Side chains at the interface of a minibinder and a Cerebellin-1-like protein

The target, Cerebellin-1-like from Biomphalaria (possibly one domain of it): MWTVGLFCLLFCSLSATTAQEECVDESAVISSVGITNIRVVQQGQILKYQKINANLGNGYDSNTGIFTAPRAGVYTVYLNGRSQKDKELYMALYLNNNKQRIMTIFTSVNNKHGRTNNSATLKLNKGDRLYVKAERDSYLWAEEDNTFNSMTIQRVAFS

The starting design, a 63-residue minibinder: MKIKLPFEFSVPKKIAEKEIKESLEDIEELAKKLKGKIVEVKRPPNPDPNAVNVIYIVEVELN

The two are predicted to dock like this:
């Protein structure tokens, strides 16, 4: 027990064999997800980010659009949204079954694609669920190979 | 240790009074669940003329 913990802290120039891997906490949690083919999300619907750029910790389920925190900790959520020309986009971040919104993004501009982004940082317990819902019908600028509409969730501190 | 966590809202300007009131209520409830409190409210400008911003800074204790 003591040798594994101390070995992880003091391991600098030695081979990173068995003791190093046992001390390395697989606590890295990051989900980076995007939308490439959904153009409209109706009010009240959960956004399902189907393009997975990263999903360390396997917290994000693209079939449901729900991130489930695999470990307790402090998490940052970054939402980036781009609207179709002359169309609006209004989305909110929710936690579990709470009615409260944690963050919203909104844009409505004429003659160009809107851009909106915001972030939130909060403490989560293991099993907490985060998801994004459209507060009003939202018109996404989505083209193949472009993730203009994206969400990044990263565990930034232990708790 | 105490940290300050921002919760950022961008809402439609036409209904901003209603949406800002609701966002405040939302973050007051969230702050209770985090065992923290709102310590600052910021209103940075939004480049979208149809949007307004509000940011709530919640101070929480980390162990």

The site consisted of target strands around Ile102 to Thr107 and Asn118 to Leu122, together with Tyr90 and nearby loops. The binder's first strand paired backbone to backbone with target Thr104 through Glu8 and Ser10, while its Phe7, Phe9 and Pro12 rested against the target surface. From the binder's first helix, Glu19, Glu22 and Asp26 formed salt bridges with target Arg101. Binder Asp48 and Asn50 reached the target loop around Ser108.

All structures and effects on binding described here came from computer prediction, and none was measured in a laboratory. Each candidate was made by editing the binder that was best so far, called the reference, and was compared with it.

1. I15L was predicted to leave binding essentially unchanged. In this binder loop, isoleucine and leucine both only grazed target Arg136. Exchanging similar hydrophobic side chains at the rim probably offered little to gain or lose, and the starting design remained the reference.

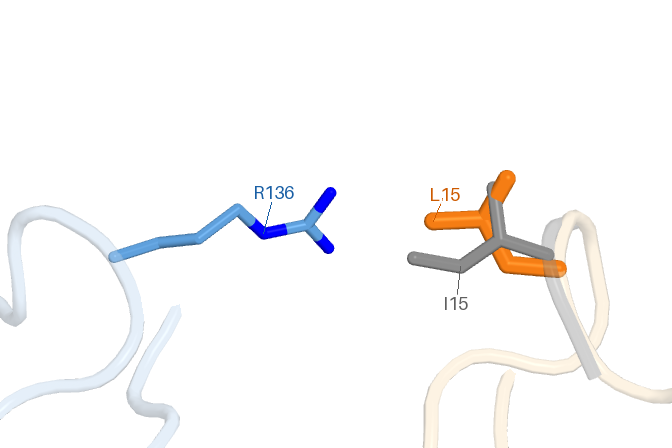
The I15L edit is shown near target Arg136, with the old side chain gray, the new one orange and target residues blue. Dashes in these pictures mark polar contacts in a single prediction; only those that persist from model to model count as bonds in the text.

2. E19G and D26L together were predicted to weaken binding. On the binder's helix, Glu19 had hydrogen-bonded to target Tyr90, Asp26 had lain against Gln100 and Arg101, and both had formed salt bridges with Arg101. The candidate could not be placed reliably, so its contacts were unknown. Losing negative charge around the arginine was a plausible cause, although glycine might also have loosened the helix.

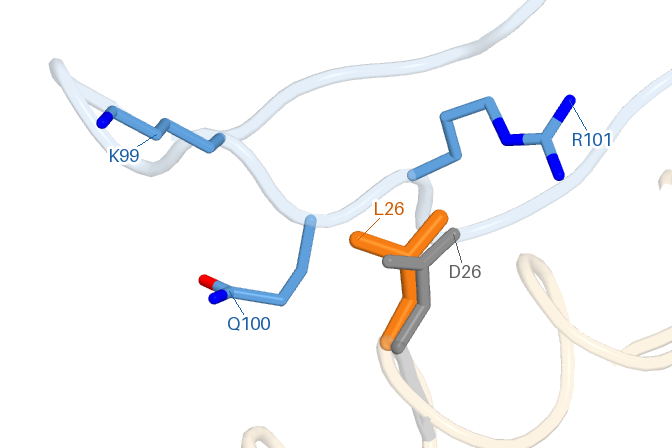
D26L is shown by target Lys99, Gln100 and Arg101, with the candidate laid onto the reference pose.

3. P12Y was expected to give a weaker binder. Pro12, on the binder's first strand, had nestled against target Tyr90, Phe106 and Arg136, and no dependable arrangement emerged with tyrosine. A compact, rigid proline may have suited this aromatic patch better than a long side chain with a more flexible backbone.

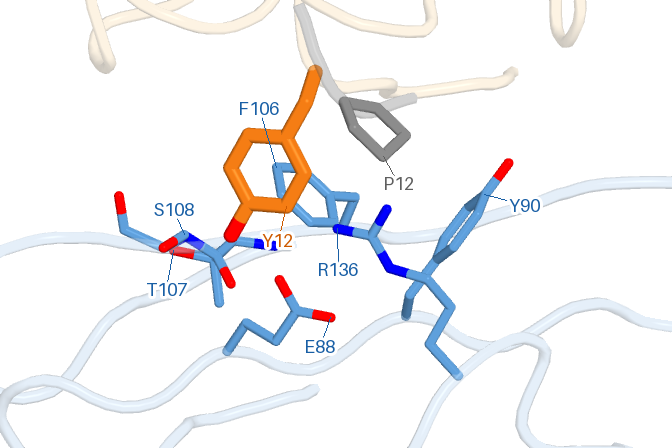
P12Y is shown among target Tyr90, Phe106 and Arg136, with the candidate laid onto the reference pose.

4. The candidate carrying L5R and A51E was expected to be a weaker binder. Binder Leu5, on the first strand, had touched target Thr121, and Ala51, on the third, had touched Phe106. The new complex was too uncertain to interpret. Both edits put charge at a previously nonpolar contact, which may have been costly, but their effects could not be separated.

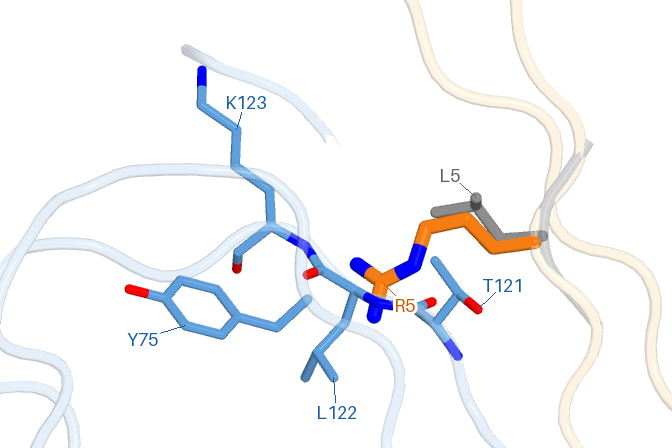
L5R is shown near target Thr121, Leu122 and Lys123, with the candidate laid onto the reference pose.

5. I27Y made no appreciable difference to predicted binding and was not kept. Binder Ile27, in the helix, had brushed target Arg101 and Ile102, while tyrosine brushed only Arg101. Binder Leu30 gained contact with target Gln100, but Glu22 and Asp26 lost their salt bridges to Arg101. These changes may have offset each other, or those bridges may have been dispensable.

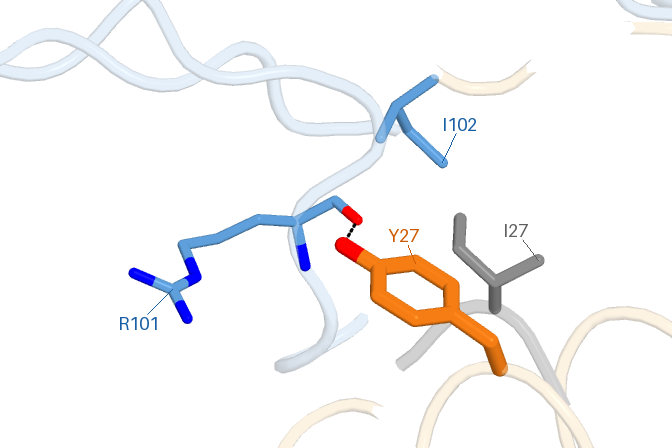
I27Y is shown beside target Arg101 and Ile102.

6. Combining L5V with V11R was predicted to weaken binding. On the binder's first strand, Leu5 had rested on target Thr121, and Val11 had lain just within reach of Tyr90, Thr104 and Phe106. The model found no reliable placement for this candidate. Valine might have been too short at position 5, or arginine too large and too positive for a surface near target Arg101.

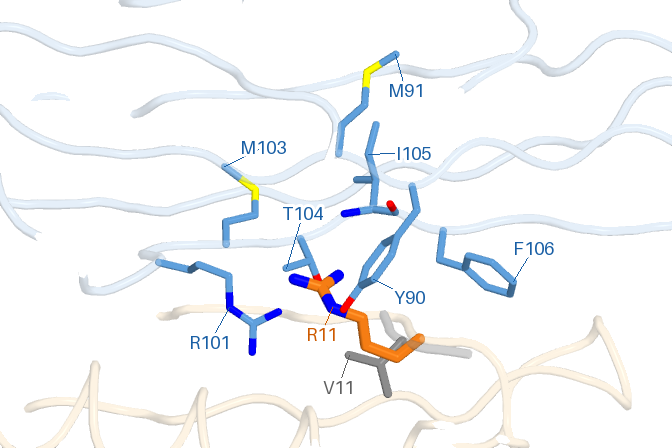
V11R is shown near target Tyr90, Arg101, Thr104 and Phe106, with the candidate laid onto the reference pose.

7. E8N was predicted to strengthen binding greatly. Like glutamate, asparagine at this position in the binder's first strand paired its backbone with target Thr104 and lay against Asn118. It also hydrogen-bonded to the backbone of Ser119. A short, neutral amide can both donate and accept hydrogen bonds, which may have suited the neighboring strand in this setting. The candidate became the reference.

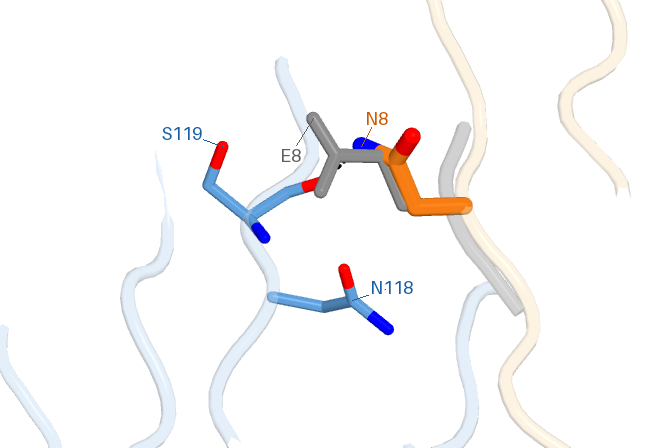
E8N is shown next to target Asn118 and Ser119.

8. With E22Y and N50H, the design was expected to be a much weaker binder. Binder Glu22 lost its salt bridge from the helix to target Arg101, which tyrosine scarcely reached. In the binder loop, His50 kept the hydrogen bond that Asn50 had made to the backbone of target Ser108. The lost charge pair was the visible difference, but candidate 5 had lost it without a net penalty, so the contacts did not fully explain the drop.

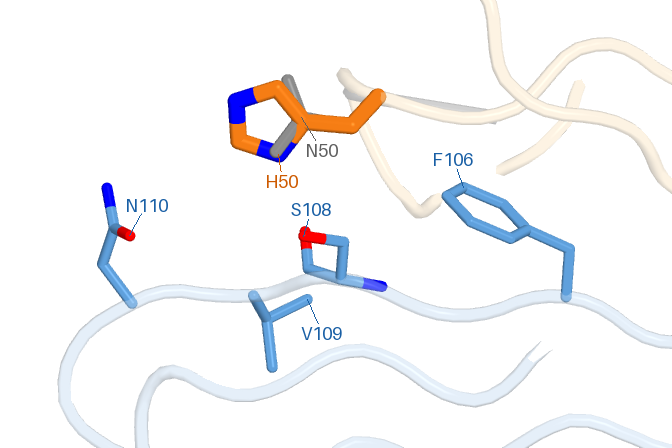
N50H is shown by target Phe106, Ser108, Val109 and Asn110.

9. D26E was predicted to weaken binding. Glutamate preserved this helix position's contacts with target Gln100 and Arg101, including the salt bridge and the hydrogen bond to the arginine's backbone. Elsewhere, binder Lys33 lost its hydrogen bond to Gln100. The longer side chain may have nudged the helix, suggesting that reach mattered here as well as charge.

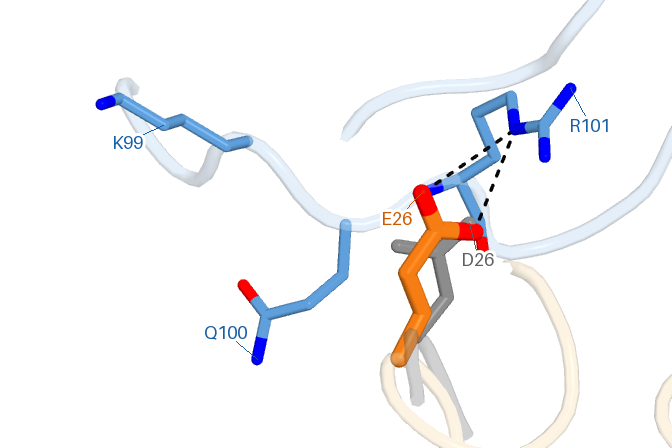
D26E is shown beside target Lys99, Gln100 and Arg101.

10. N8Q and L62M together were expected to make a stronger binder. Binder Gln8 retained the pairing with target Thr104 and the contact with Asn118, but gave up the hydrogen bond to Ser119. On the binder's third strand, Leu62 had made no consistent contact, whereas the flexible methionine just reached target Val74 and Ser159. These small changes did not clearly account for the gain, and neither edit was tested alone. Both entered the reference.

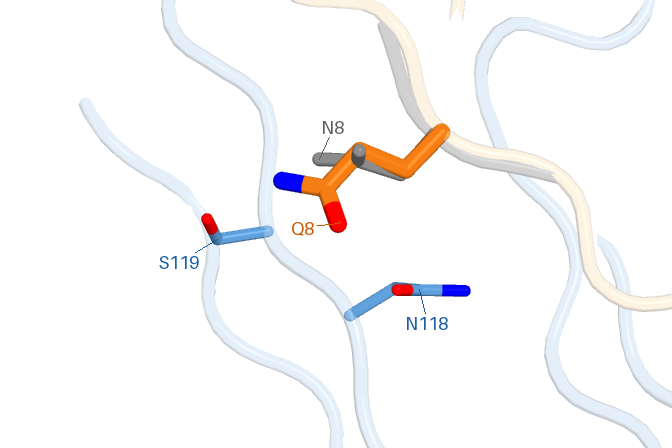
N8Q is shown next to target Asn118 and Ser119.

11. The prediction for D48W was weaker binding. In the binder loop, Asp48 had hydrogen-bonded to target Thr107 and the backbone of Ser108 while touching Val109. Tryptophan gave these up for a glancing contact with target Arg115, and binder Val11 lost contact with Tyr90. The bulky ring apparently could not replace a small hydrogen-bond acceptor at this polar loop.

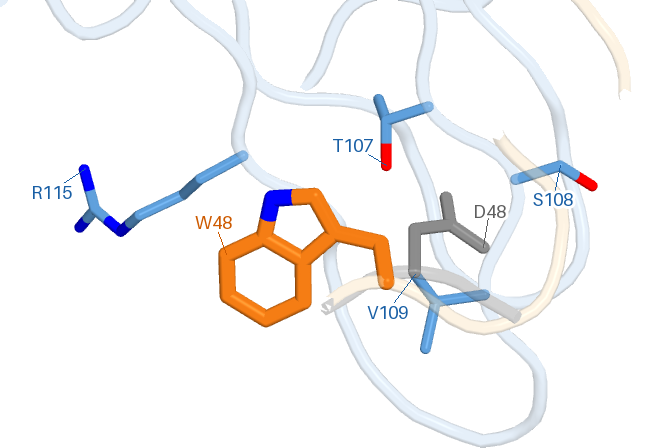
D48W is shown with target Thr107, Ser108, Val109 and Arg115.

12. F9Y left predicted binding about where it was, and the reference stood. Tyrosine preserved this binder strand residue's contacts along target Arg101 to Thr104 and added a hydrogen bond to the backbone of Arg101. Binder Val11 lost contact with target Tyr90. The shared aromatic ring seemed to be what counted, with the hydroxyl bringing no net benefit.

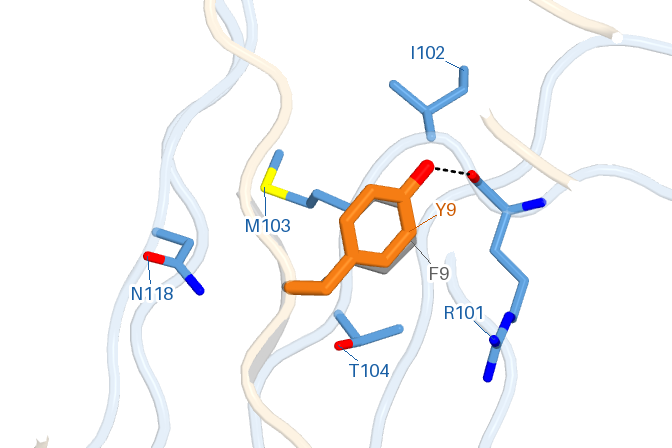
F9Y is shown against target Arg101, Ile102, Met103 and Thr104.

13. P6V with F9D was predicted to weaken binding sharply. On the binder's first strand, Pro6 had skimmed target Ser119 to Thr121, while Val6 paired its backbone with Thr121. Asp9 hydrogen-bonded to Thr104 but lost phenylalanine's contacts with Arg101, Ile102 and Met103. Binder Leu5 gained contact with target Leu122 and Gln8 bonded to Ser119, whereas Ser10 lost its bond to Asn118 and Asp26 its salt bridge to Arg101. The new hydrogen bonds probably could not compensate for the missing ring, although a cost from valine could not be excluded.

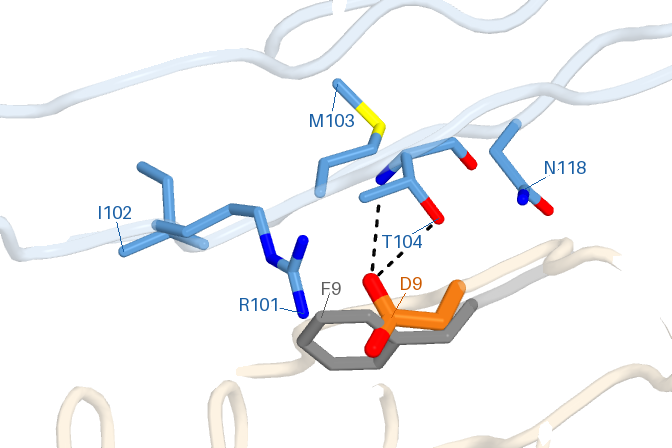
F9D is shown near target Arg101 to Thr104 and Asn118.

14. Q8E and L34Y were jointly predicted to strengthen binding. Binder Glu8, the original residue, kept its contacts with target Thr104 and Asn118 and now also lay against Ser119, bonding to its backbone. In the helix, Leu34 had lacked a lasting contact, but Tyr34 leaned on target Lys123 and hydrogen-bonded to its backbone. Binder Phe7 regained contact with target Ala120 to Leu122, while Glu29 lost its contact with Gln100 and Lys33 its bond to Asn98. Tyrosine's reach and hydroxyl may have helped secure this end of the interface, though neither edit was isolated. Both were carried into the reference.

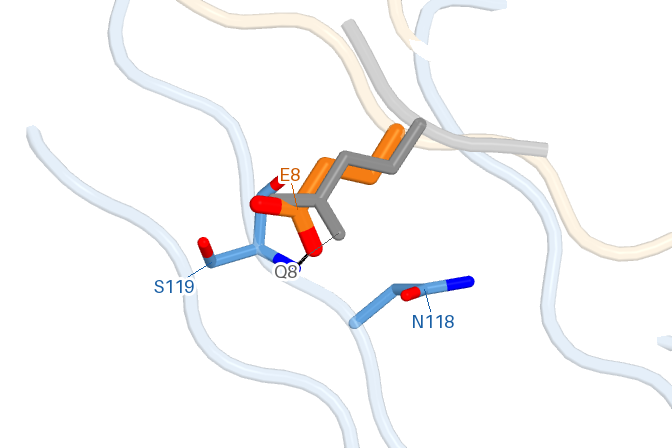
Q8E is shown next to target Asn118 and Ser119.

15. The P12I and E29H candidate was expected to be a far weaker binder. Binder Pro12 had sat against target Tyr90, Phe106 and Arg136, whereas Glu29, on the helix, had only skirted Gln100. No trustworthy complex was obtained. In light of candidate 3, losing proline was the likelier cause, but histidine might have contributed.

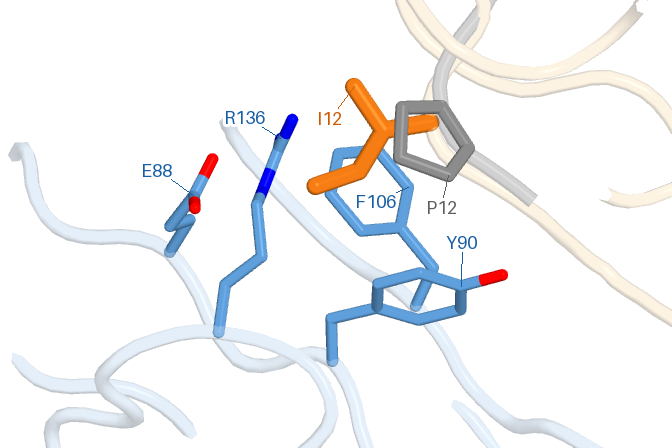
P12I is shown among target Tyr90, Phe106 and Arg136, with the candidate laid onto the reference pose.

16. S10D and V11A together were predicted to weaken binding markedly. On the binder's first strand, Asp10 kept a hydrogen bond to target Thr104 and added one to Thr116, but lost serine's backbone pairing with Thr104, contact with Ile105 and bond to Asn118. Ala11 lost valine's contact with target Tyr90 and only grazed Phe106. Binder Asp26 and Leu30 also lost contacts with Gln100, as did Met62 with Ser159. A charge within the strand pairing, a smaller neighbor, or both may have unsettled the wider interface.

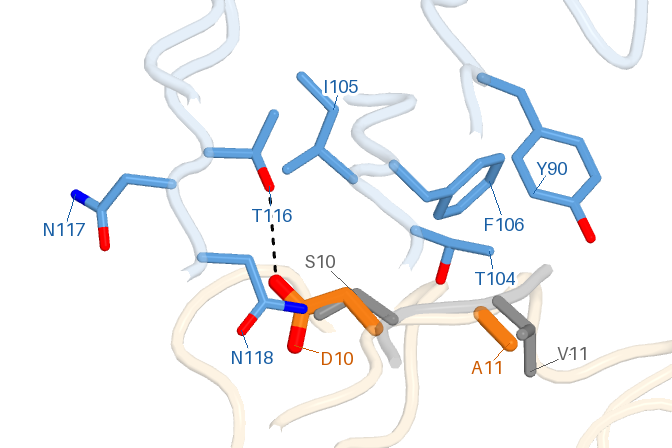
S10D and V11A are shown with target Tyr90, Thr104 to Phe106, Thr116 and Asn118.

17. F9L with S10K was expected to produce a much weaker binder. The binder shifted position, and neither new strand residue held a consistent contact, where Phe9 had covered target Arg101 to Thr104 and Ser10 had bonded to Thr104 and Asn118. Binder Phe7, Glu8 and Asp26 lost contacts with target Thr121, Asn118 and Gln100, respectively. Leucine may have covered too little surface, or lysine may have been too long and charged for serine's place.

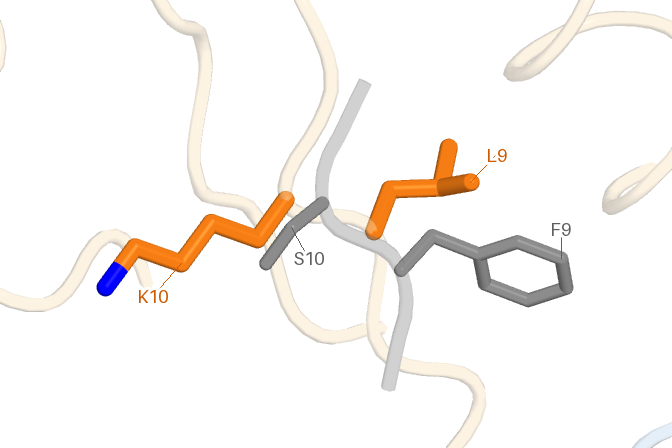
F9L and S10K are shown with the old binder laid onto the new pose, with no target residue close enough to be drawn.

The best design overall was candidate 14: MKIKLPFEFSVPKKIAEKEIKESLEDIEELAKKYKGKIVEVKRPPNPDPNAVNVIYIVEVEMN

It was expected to be a much stronger binder than the starting design, and its interface was modelled with confidence. Because position 8 had passed through asparagine and glutamine and back to glutamate, it differed from the start only by L34Y and L62M. Both new side chains lay against target Lys123, and Met62 also touched Ser159.

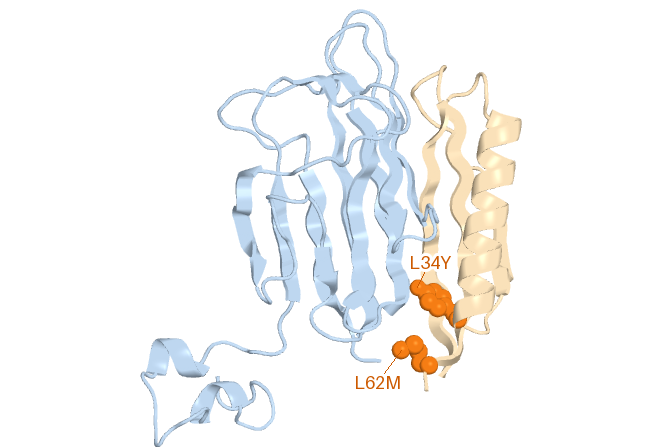
The whole final complex is shown with the target pale blue, the binder pale orange and side chains that differ from the start as orange spheres.

For this target, the predictions favored a binder strand paired with target Thr104, Ser119 and Thr121. Along that strand, they favored an aromatic ring at position 9, a small polar serine at 10 and proline at 12 against the target's aromatic patch, with Leu5, Phe7 and Val11 supplying further nonpolar contact. Position 8 accommodated several polar residues: asparagine beat glutamate in the starting background, yet glutamate served in the best design. Elsewhere on the binder, the predictions favored acids at 19, 22 and 26 facing target Arg101, specifically aspartate at 26, and Asp48 at the target's Thr107 to Val109 stretch. Tyr34 and Met62 together extended the interface toward target Lys123. The changes to avoid were replacing Pro12, lengthening Asp26 and putting a bulky ring at 48. On the less direct evidence of paired edits, the predictions also disfavored removing the ring at 9, stripping acids from the helix and introducing charge at 5, 10, 11 or 51.